Student: How can a binder grip a mostly helical surface where small alanines and a few larger hydrophobic side chains lie among charged and polar groups? That is the problem at this site on odorant binding protein 3 from Delphacidae.

The target sequence is: MKASAAITLVFLSLAVFHCSEAKLDKAKKEAAIKKCQAETQATDEDVMKVRKEHIVPDSEEGKCFIACGFNSYDMLKDNRINLEGVNAFFEKLYDEQDKRDIAIKAAASCAATETVSGLNECHYAAKYFACMQRHPDFAKMKDDFDI

The starting minibinder is: SEEELRETRDAVINSMQLVAENGRSSTVAEVVLPPIRTRKADLLENGDLQSQLGKDLLALILDAEKELEVTLPRVREENRARRAAGGEPPPDD

Predicted starting complex, target first:
């Protein structure tokens, strides 16, 4: 009895440790959102459009807010999508393998189709964000998606 | 038009750069190849193959298709072998 309980407690401790490291840190994400809003001067309406409505704001500041968020998670490199950063983000965001697979495939597809072509970082990030939101399989999961 | 041909060229270059940057990802090669084949078919059927830009674009598309046709099965087999040996696959495989 006691030996079984001790083995169970050790096993449960290891499981808790692995689970806590797999999830996206919500406090870090909220801090990044607050920092990015301050840095870009995005309005509350811009931030709500991105986070709640999943649309690109009309303002330059709102587009730069998207770029700042991407940079906080290493999703941009040399004014291009860094798929390593995007994939790492989605691996932590979704617990379900099928959702991770959909998000990673959509991310690769949008990175392939959305060219930089004379765009600054803010406008490129916005273009990529819009591609992800209109992706047929990823769009079905957008209530779970939070930059 | 010439603008459309340049946009197609830039998209093909971007796609192949993405493949090069993500050389262990079968998913990247898988998402890139079908649009390349569609662009090839469209260019052959409807494109201006007499202009130098059209000729250069066709050559670029054919080279990209050939590279992807070699790359995709190679990356799939490498990842399959890695999984069978107990290695960790890339995140998107």
């Amino acid at each position: 009895m006691k030996a079984s309980a001790a083995i169970t407690l050790v096993f449960l401790s290891l499981a808790v440790f692995h689970c806590s490291e797999a999830k996206l840190d919500k406090a870090k994400k909220e801090a990044a959102i607050k920092k990015c809003q301050a840095e870009t001067q995005a309005t509350d309406e811009d931030v709500m459009k991105v986070r709640k409505e999943h649309i690109v704001p009309d303002s330059e500041e709102g587009k730069c807010f998207i770029a700042c968020g991407f940079n906080s998670y290493d999703m941009l490199k040399d004014n291009r999508i860094n798929l390593e950063g995007v994939n790492a983000f989605f691996e932590k965001l979704y617990d379900e393998q099928d959702k991770r697979d959909i998000a990673i495939k959509a991310a690769a597809s949008c990175a392939a189709t959305e060219t930089v072509s004379g765009l600054n970082e803010c406008h490129y990030a916005a273009k990529y964000f819009a591609c992800m939101q209109r992706h047929p399989d990823f769009a079905k999961m957008k209530d779970d998606f939070d930059i | 038009s010439e603008e459309e041909l340049r946009e197609t060229r830039d998209a093909v270059i971007n796609s192949m750069q993405l493949v090069a940057e993500n050389g262990r990802s079968s998913t990247v090669a898988e998402v890139v190849l079908p649009p390349i084949r569609t662009r090839k078919a469209d260019l052959l059927e409807n494109g201006d193959l007499q202009s130098q830009l059209g000729k250069d674009l066709l050559a670029l598309i054919l080279d990209a298709e050939k590279e992807l046709e070699v790359t995709l099965p190679r990356v799939r087999e490498e990842n399959r072998a890695r999984r069978a040996a107990g290695g960790e696959p890339p995140p998107d495989d």

Tutor: It has to cover nonpolar surface while leaving polar groups a partner or access to water. All the structures and binding outcomes here are computed, and none has been measured. The starting design meets the site mainly through its first two helices. Each mutant is compared with the parent sequence, meaning the best design so far.

Student: In binder helix 2, Thr27 rests against target Lys105. What does Thr27 to Tyr do?

Tutor: Computed binding goes down sharply, and no reliable pose emerges. The ring may be too large to fit against the target helix.

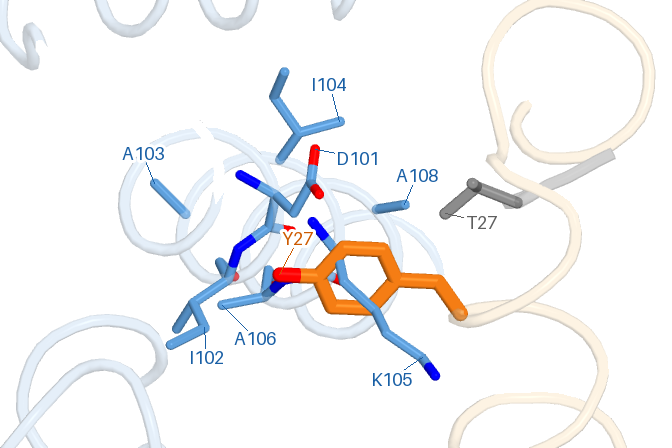
Thr27 to Tyr is overlaid on the parent pose near target Ile104 and Lys105, with the old side chain gray, the new one orange and target residues blue. Throughout, dashed lines are the polar contacts of just the one model drawn; some don't hold up in repeat predictions, and the text doesn't count them.

Student: Gln17, in helix 1, lies against target Arg80. What about Gln17 to Ile?

Tutor: It ranks worse. Ile17 still meets Arg80, but binder Asn14 loses contact with target Thr115. Perhaps the branched side chain shifts how the helix sits.

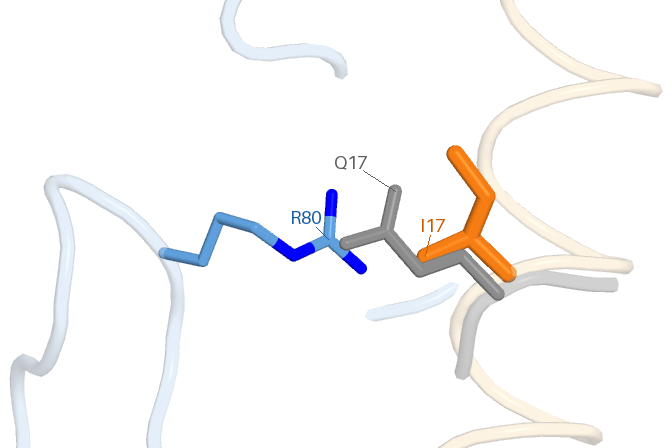
Gln17 to Ile is shown beside target Arg80.

Student: Asn14 hydrogen-bonds to target Arg80 and the backbone of Ala111 and Ala112, and touches Thr115. Its neighbour Ser15 also bonds to the Ala112 backbone. What of Asn14 to Met with Ser15 to Phe?

Tutor: This mutant is predicted to bind far more weakly and cannot be placed with confidence. Neither new side chain can reproduce those hydrogen bonds, a likely cause, though their effects cannot be separated.

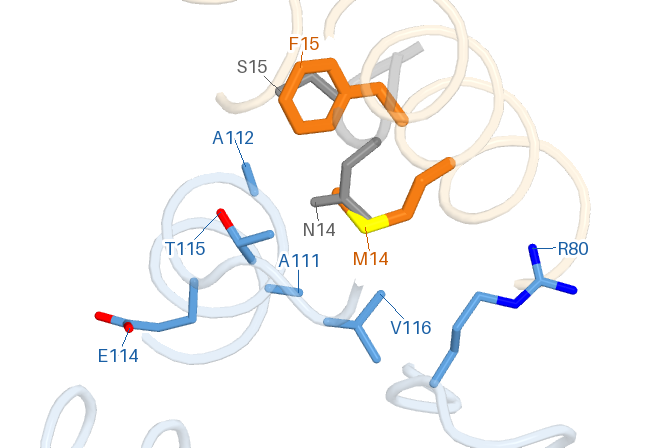
Asn14 to Met and Ser15 to Phe appear with target Arg80, Ala111, Ala112 and Thr115.

Student: Ala11 in helix 1 grazes target Ala112 and Thr115, while Val31 in helix 2 sits on target Lys105, Ala108 and Ser109. How do Ala11 to Phe and Val31 to Phe fare together?

Tutor: They rank far worse, leaving the binding geometry uncertain. Either ring could hold the helices away from the target.

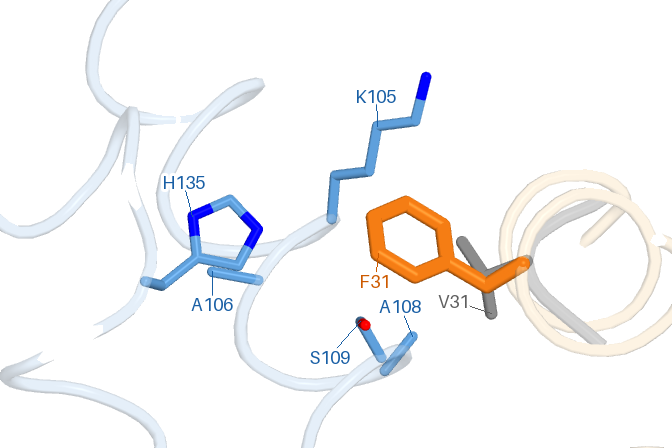
Val31 to Phe is overlaid on the parent pose near target Lys105, Ala108 and Ser109.

Student: What about Ala11 to Gly with Ser15 to Ala, shrinking two side chains beside target Ala112?

Tutor: Computed binding falls steeply, with no dependable pose. Alanine lacks the serine hydroxyl that bonds to the target backbone, and glycine tends to destabilize helices. Either could contribute.

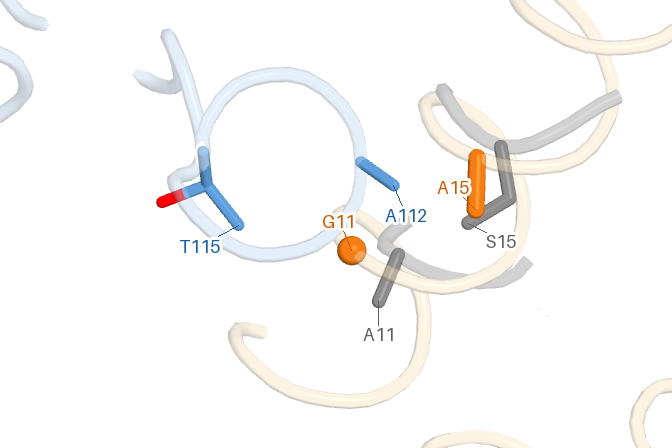
Ala11 to Gly and Ser15 to Ala are shown with target Ala112 and Thr115.

Student: And enlarging that pair beside target Ala112, with Ala11 to Phe and Ser15 to Met?

Tutor: That also ranks far worse, and the complex is unresolved. Crowding is plausible, but every mutant so far that replaces Ser15 also removes its hydroxyl, always alongside another substitution.

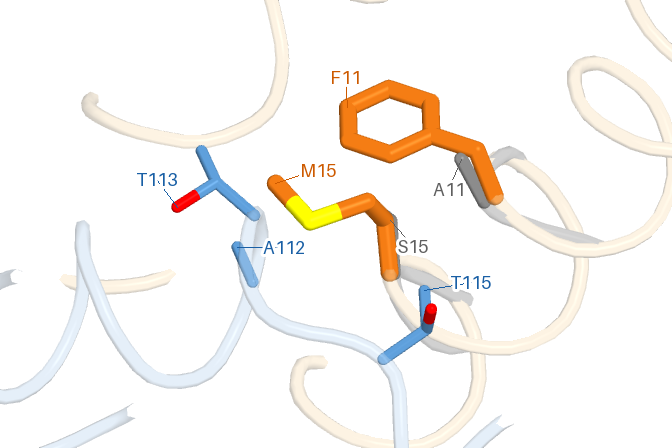
Ala11 to Phe and Ser15 to Met are overlaid on the parent pose near target Ala112, Thr113 and Thr115.

Student: Asp10, in helix 1, only brushes target Thr115. What follows from Asp10 to Tyr?

Tutor: It is predicted to bind worse. Tyr10 reaches target Val116 and Ser117, while binder Asn14 loses its contact with Thr115. The new contacts may come at the cost of the existing fit.

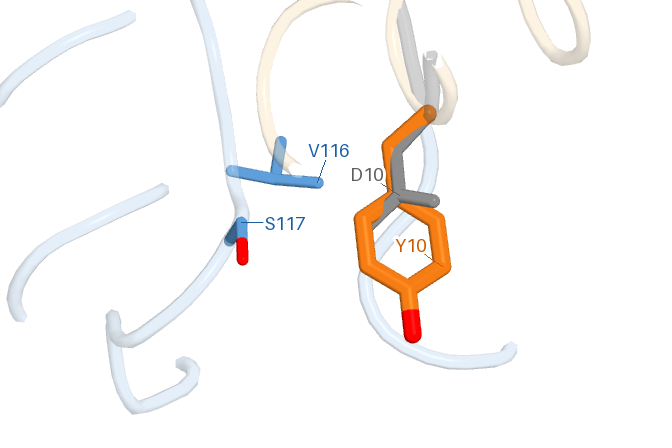
Asp10 to Tyr appears near target Val116 and Ser117, with the parent binder overlaid on the new pose.

Student: Leu18, in helix 1, nestles against target Leu83, Ala111 and Ala112. How does Leu18 to Tyr rank?

Tutor: Far worse, with no trustworthy placement. This nonpolar patch probably suits leucine's shape better than a long, flat ring tipped with a hydroxyl.

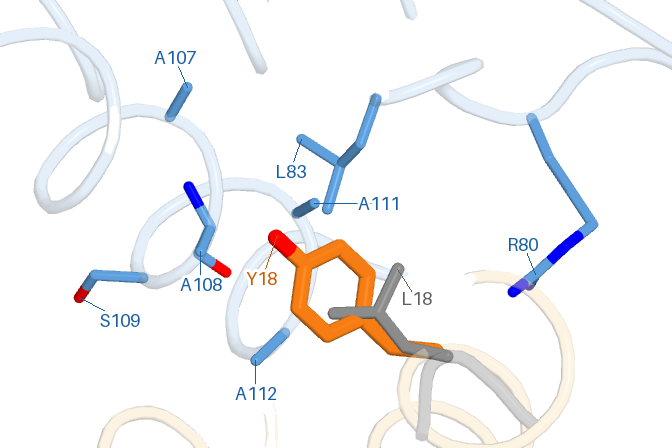
Leu18 to Tyr is overlaid on the parent pose among target Leu83, Ala108, Ala111 and Ala112.

Student: Glu21 forms a salt bridge with target Arg80. What if Glu21 to Asp accompanies Leu18 to Phe on that nonpolar patch?

Tutor: Computed binding drops a long way, and the pose is unreliable. The shorter acid may struggle to reach Arg80, or the ring may fit poorly even without a hydroxyl.

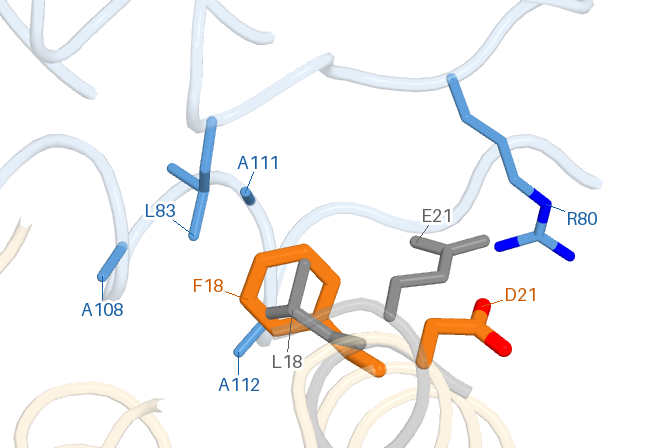
Leu18 to Phe and Glu21 to Asp are shown with target Arg80, Leu83 and Ala111.

Student: What about Asn14 to Asp alone, at the hydrogen bonds to target Arg80 and the alanine backbone?

Tutor: It is predicted to bind far more weakly, with no convincing pose. Although aspartate is similar in size and could attract arginine, it cannot donate hydrogen bonds to backbone carbonyls. That suggests the amide's donor group matters.

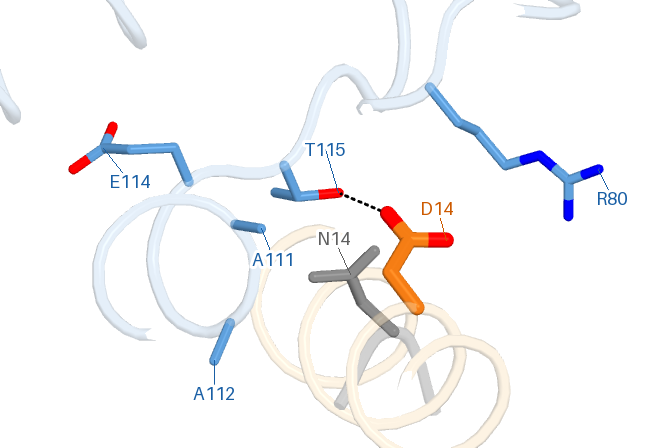
Asn14 to Asp appears with target Arg80, Ala111 and Ala112.

Student: Gln17 contacts target Arg80, and Asn22, in the loop after helix 1, contacts target Leu83. What do Gln17 to Met and Asn22 to Tyr do?

Tutor: The pair ranks worse. Tyr22 keeps the Leu83 contact and adds a hydrogen bond to its backbone, but Met17 hardly reaches Arg80. That loss may outweigh the gain, though neither substitution is isolated.

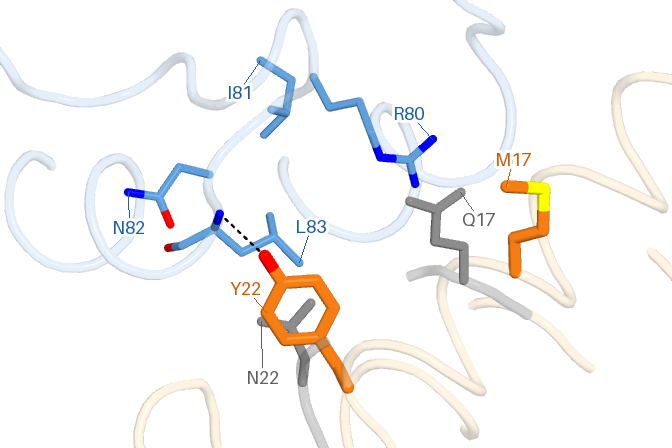
Gln17 to Met and Asn22 to Tyr are shown near target Arg80 and Leu83.

Student: Val28, in helix 2, lightly touches target Leu83 and Ala108. What happens with Val28 to Asn?

Tutor: Computed binding goes down greatly, and no clear pose remains. Such slight contacts do not explain this by themselves. An amide may be costly in nonpolar surroundings, or may disturb the binder's fold.

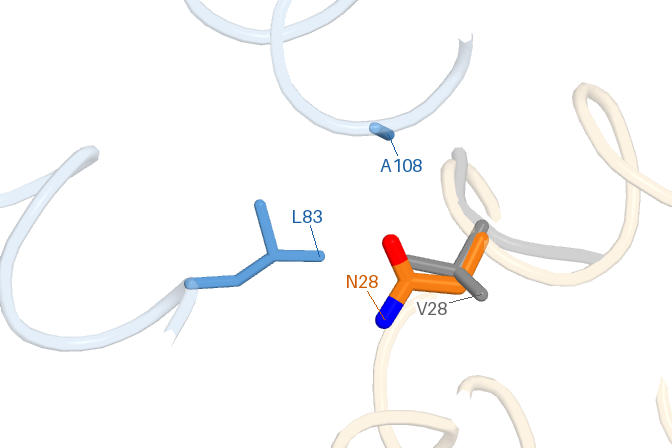
Val28 to Asn is overlaid on the parent pose beside target Leu83 and Ala108.

Student: And Leu18 to Asp, where leucine meets target Leu83, Ala111 and Ala112?

Tutor: It ranks far worse and lacks a credible pose. It probably gives up hydrophobic contact while forcing a charge away from water.

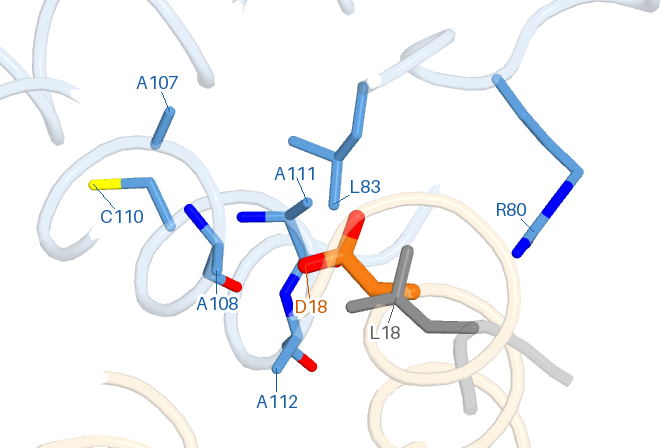
Leu18 to Asp is overlaid on the parent pose near target Arg80, Leu83, Ala111 and Ala112.

Student: In the binder's loops, Asn22 touches target Leu83 and Asp92 touches target Ile104. What of Asn22 to Asp with Asp92 to Leu?

Tutor: The mutant is predicted to bind much worse, and its placement is doubtful. A charge beside Leu83 may be unfavorable, but the part Leu92 plays is unknown.

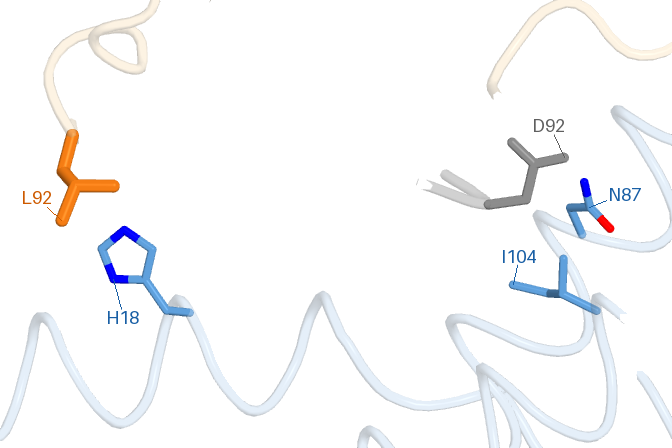
Asp92 to Leu is overlaid on the parent pose near target Asn87 and Ile104.

Student: How about Asn14 to Tyr, at the hydrogen-bond network, with Val28 to Met, at the edge of target Leu83 and Ala108?

Tutor: They rank far worse, with no well-defined complex. Losing the Asn14 amide could suffice, in line with the other substitutions there, so this says little about methionine.

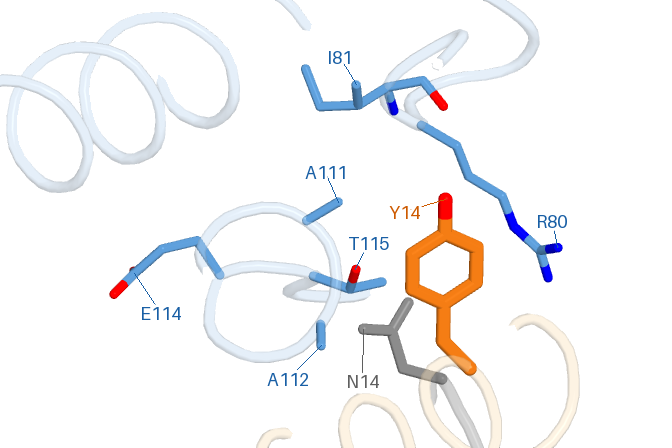
Asn14 to Tyr is shown with target Arg80, Ala111, Ala112 and Thr115.

Student: Pro35, in helix 2, has no consistent target contact. What does Pro35 to Ile do?

Tutor: Computed binding goes up, and this mutant becomes the parent sequence. Ile35 rests against target Thr113, extending the interface. Replacing proline also restores a backbone NH, which may steady the helix.

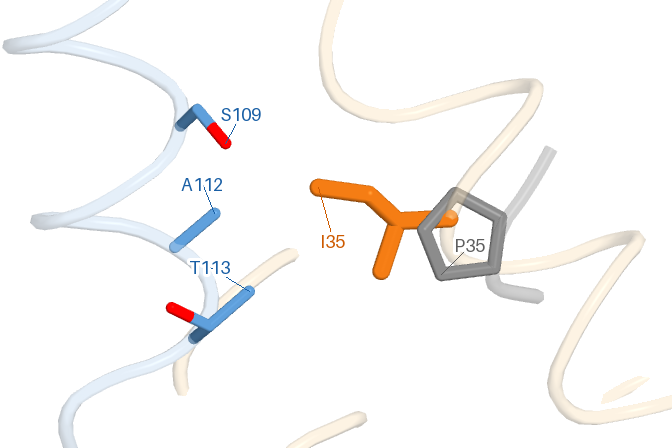
Pro35 to Ile appears near target Ser109, Ala112 and Thr113.

Student: Neither Gly23 nor Pro91, both in loops, holds a lasting contact with the target. What about Gly23 to Pro with Pro91 to Ile?

Tutor: This mutant is predicted to bind more tightly, so both join Ile35 in the parent sequence. Ile91 lies against target Leu83, Glu84, Asn87 and Ile104, and binder Glu21 gains packing against target Arg80. Pro23 makes no regular contact but may stiffen its loop. The surface covered by Ile91 is a plausible explanation, though the credit belongs to the pair.

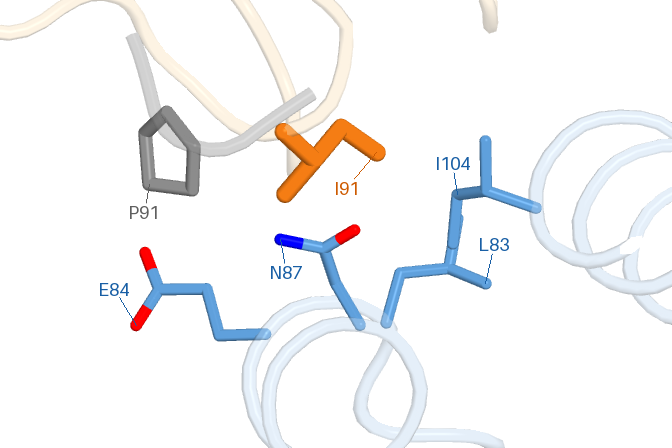
Pro91 to Ile is shown with target Leu83, Glu84, Asn87 and Ile104.

Student: Glu3, early in helix 1, sits away from the target. How does Glu3 to Ala fare?

Tutor: It ranks about the same and is not kept. Ala3 is also out of reach, which probably explains the indifference.

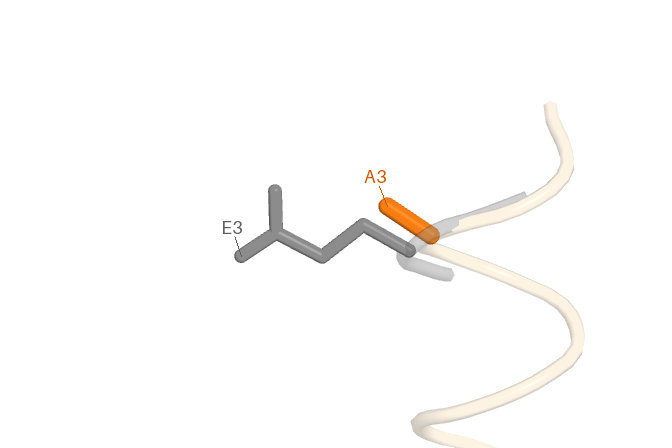
Glu3 to Ala is shown with no target residue near enough to draw.

Student: Ala41, in helix 2, has no persistent target contact. And Ala41 to Gln?

Tutor: Computed binding is essentially unchanged, and the parent sequence stays. Gln41 finds no steady partner on the target. Binder Ile91 loses contact with target Ile104, apparently at little cost.

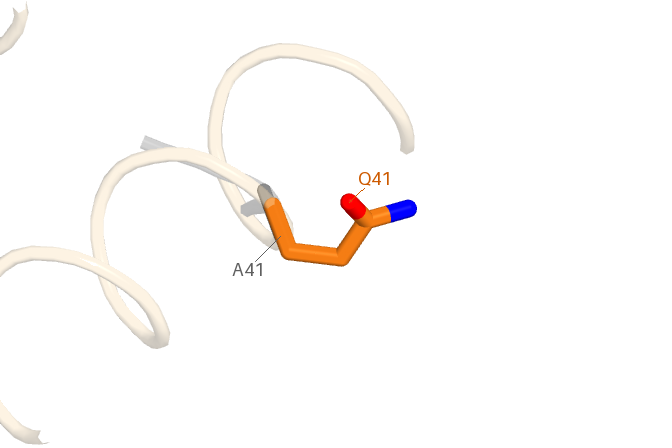
Ala41 to Gln appears with no target residue within drawing range.

Student: Which design is best overall?

Tutor: The one carrying Pro35 to Ile, Gly23 to Pro and Pro91 to Ile. It ranks far better than the start, and its interface is predicted with confidence.

Its sequence is: SEEELRETRDAVINSMQLVAENPRSSTVAEVVLPIIRTRKADLLENGDLQSQLGKDLLALILDAEKELEVTLPRVREENRARRAAGGEPPIDD

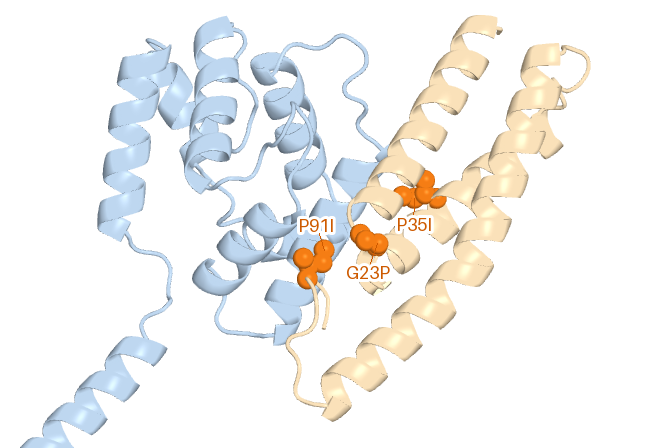
The final complex shows the target in pale blue and the binder in pale orange, with side chains that differ from the start as orange spheres.

Student: So what does this target want from a binder?

Tutor: The predictions favor precise polar contacts beside aliphatic packing. On helix 1, that means an amide at position 14 and probably a small hydroxyl at 15 for the target backbone around Ala112, with Gln17 and Glu21 meeting target Arg80. Binder Leu18 covers target Leu83 and the nearby alanines. On helix 2, modestly sized Thr27, Val28 and Val31 suit the surface around target Lys105 and Ala108.

They also favor extending the interface from previously unengaged positions, with Ile35 against target Thr113 and Ile91, accompanied by Pro23, against the target's Leu83 region. They argue against replacing the Asn14 amide, putting aromatic rings at 18 or 27, and bringing a charge to 18 or an amide to 28. Added contacts seem to help most when the existing ones stay in place.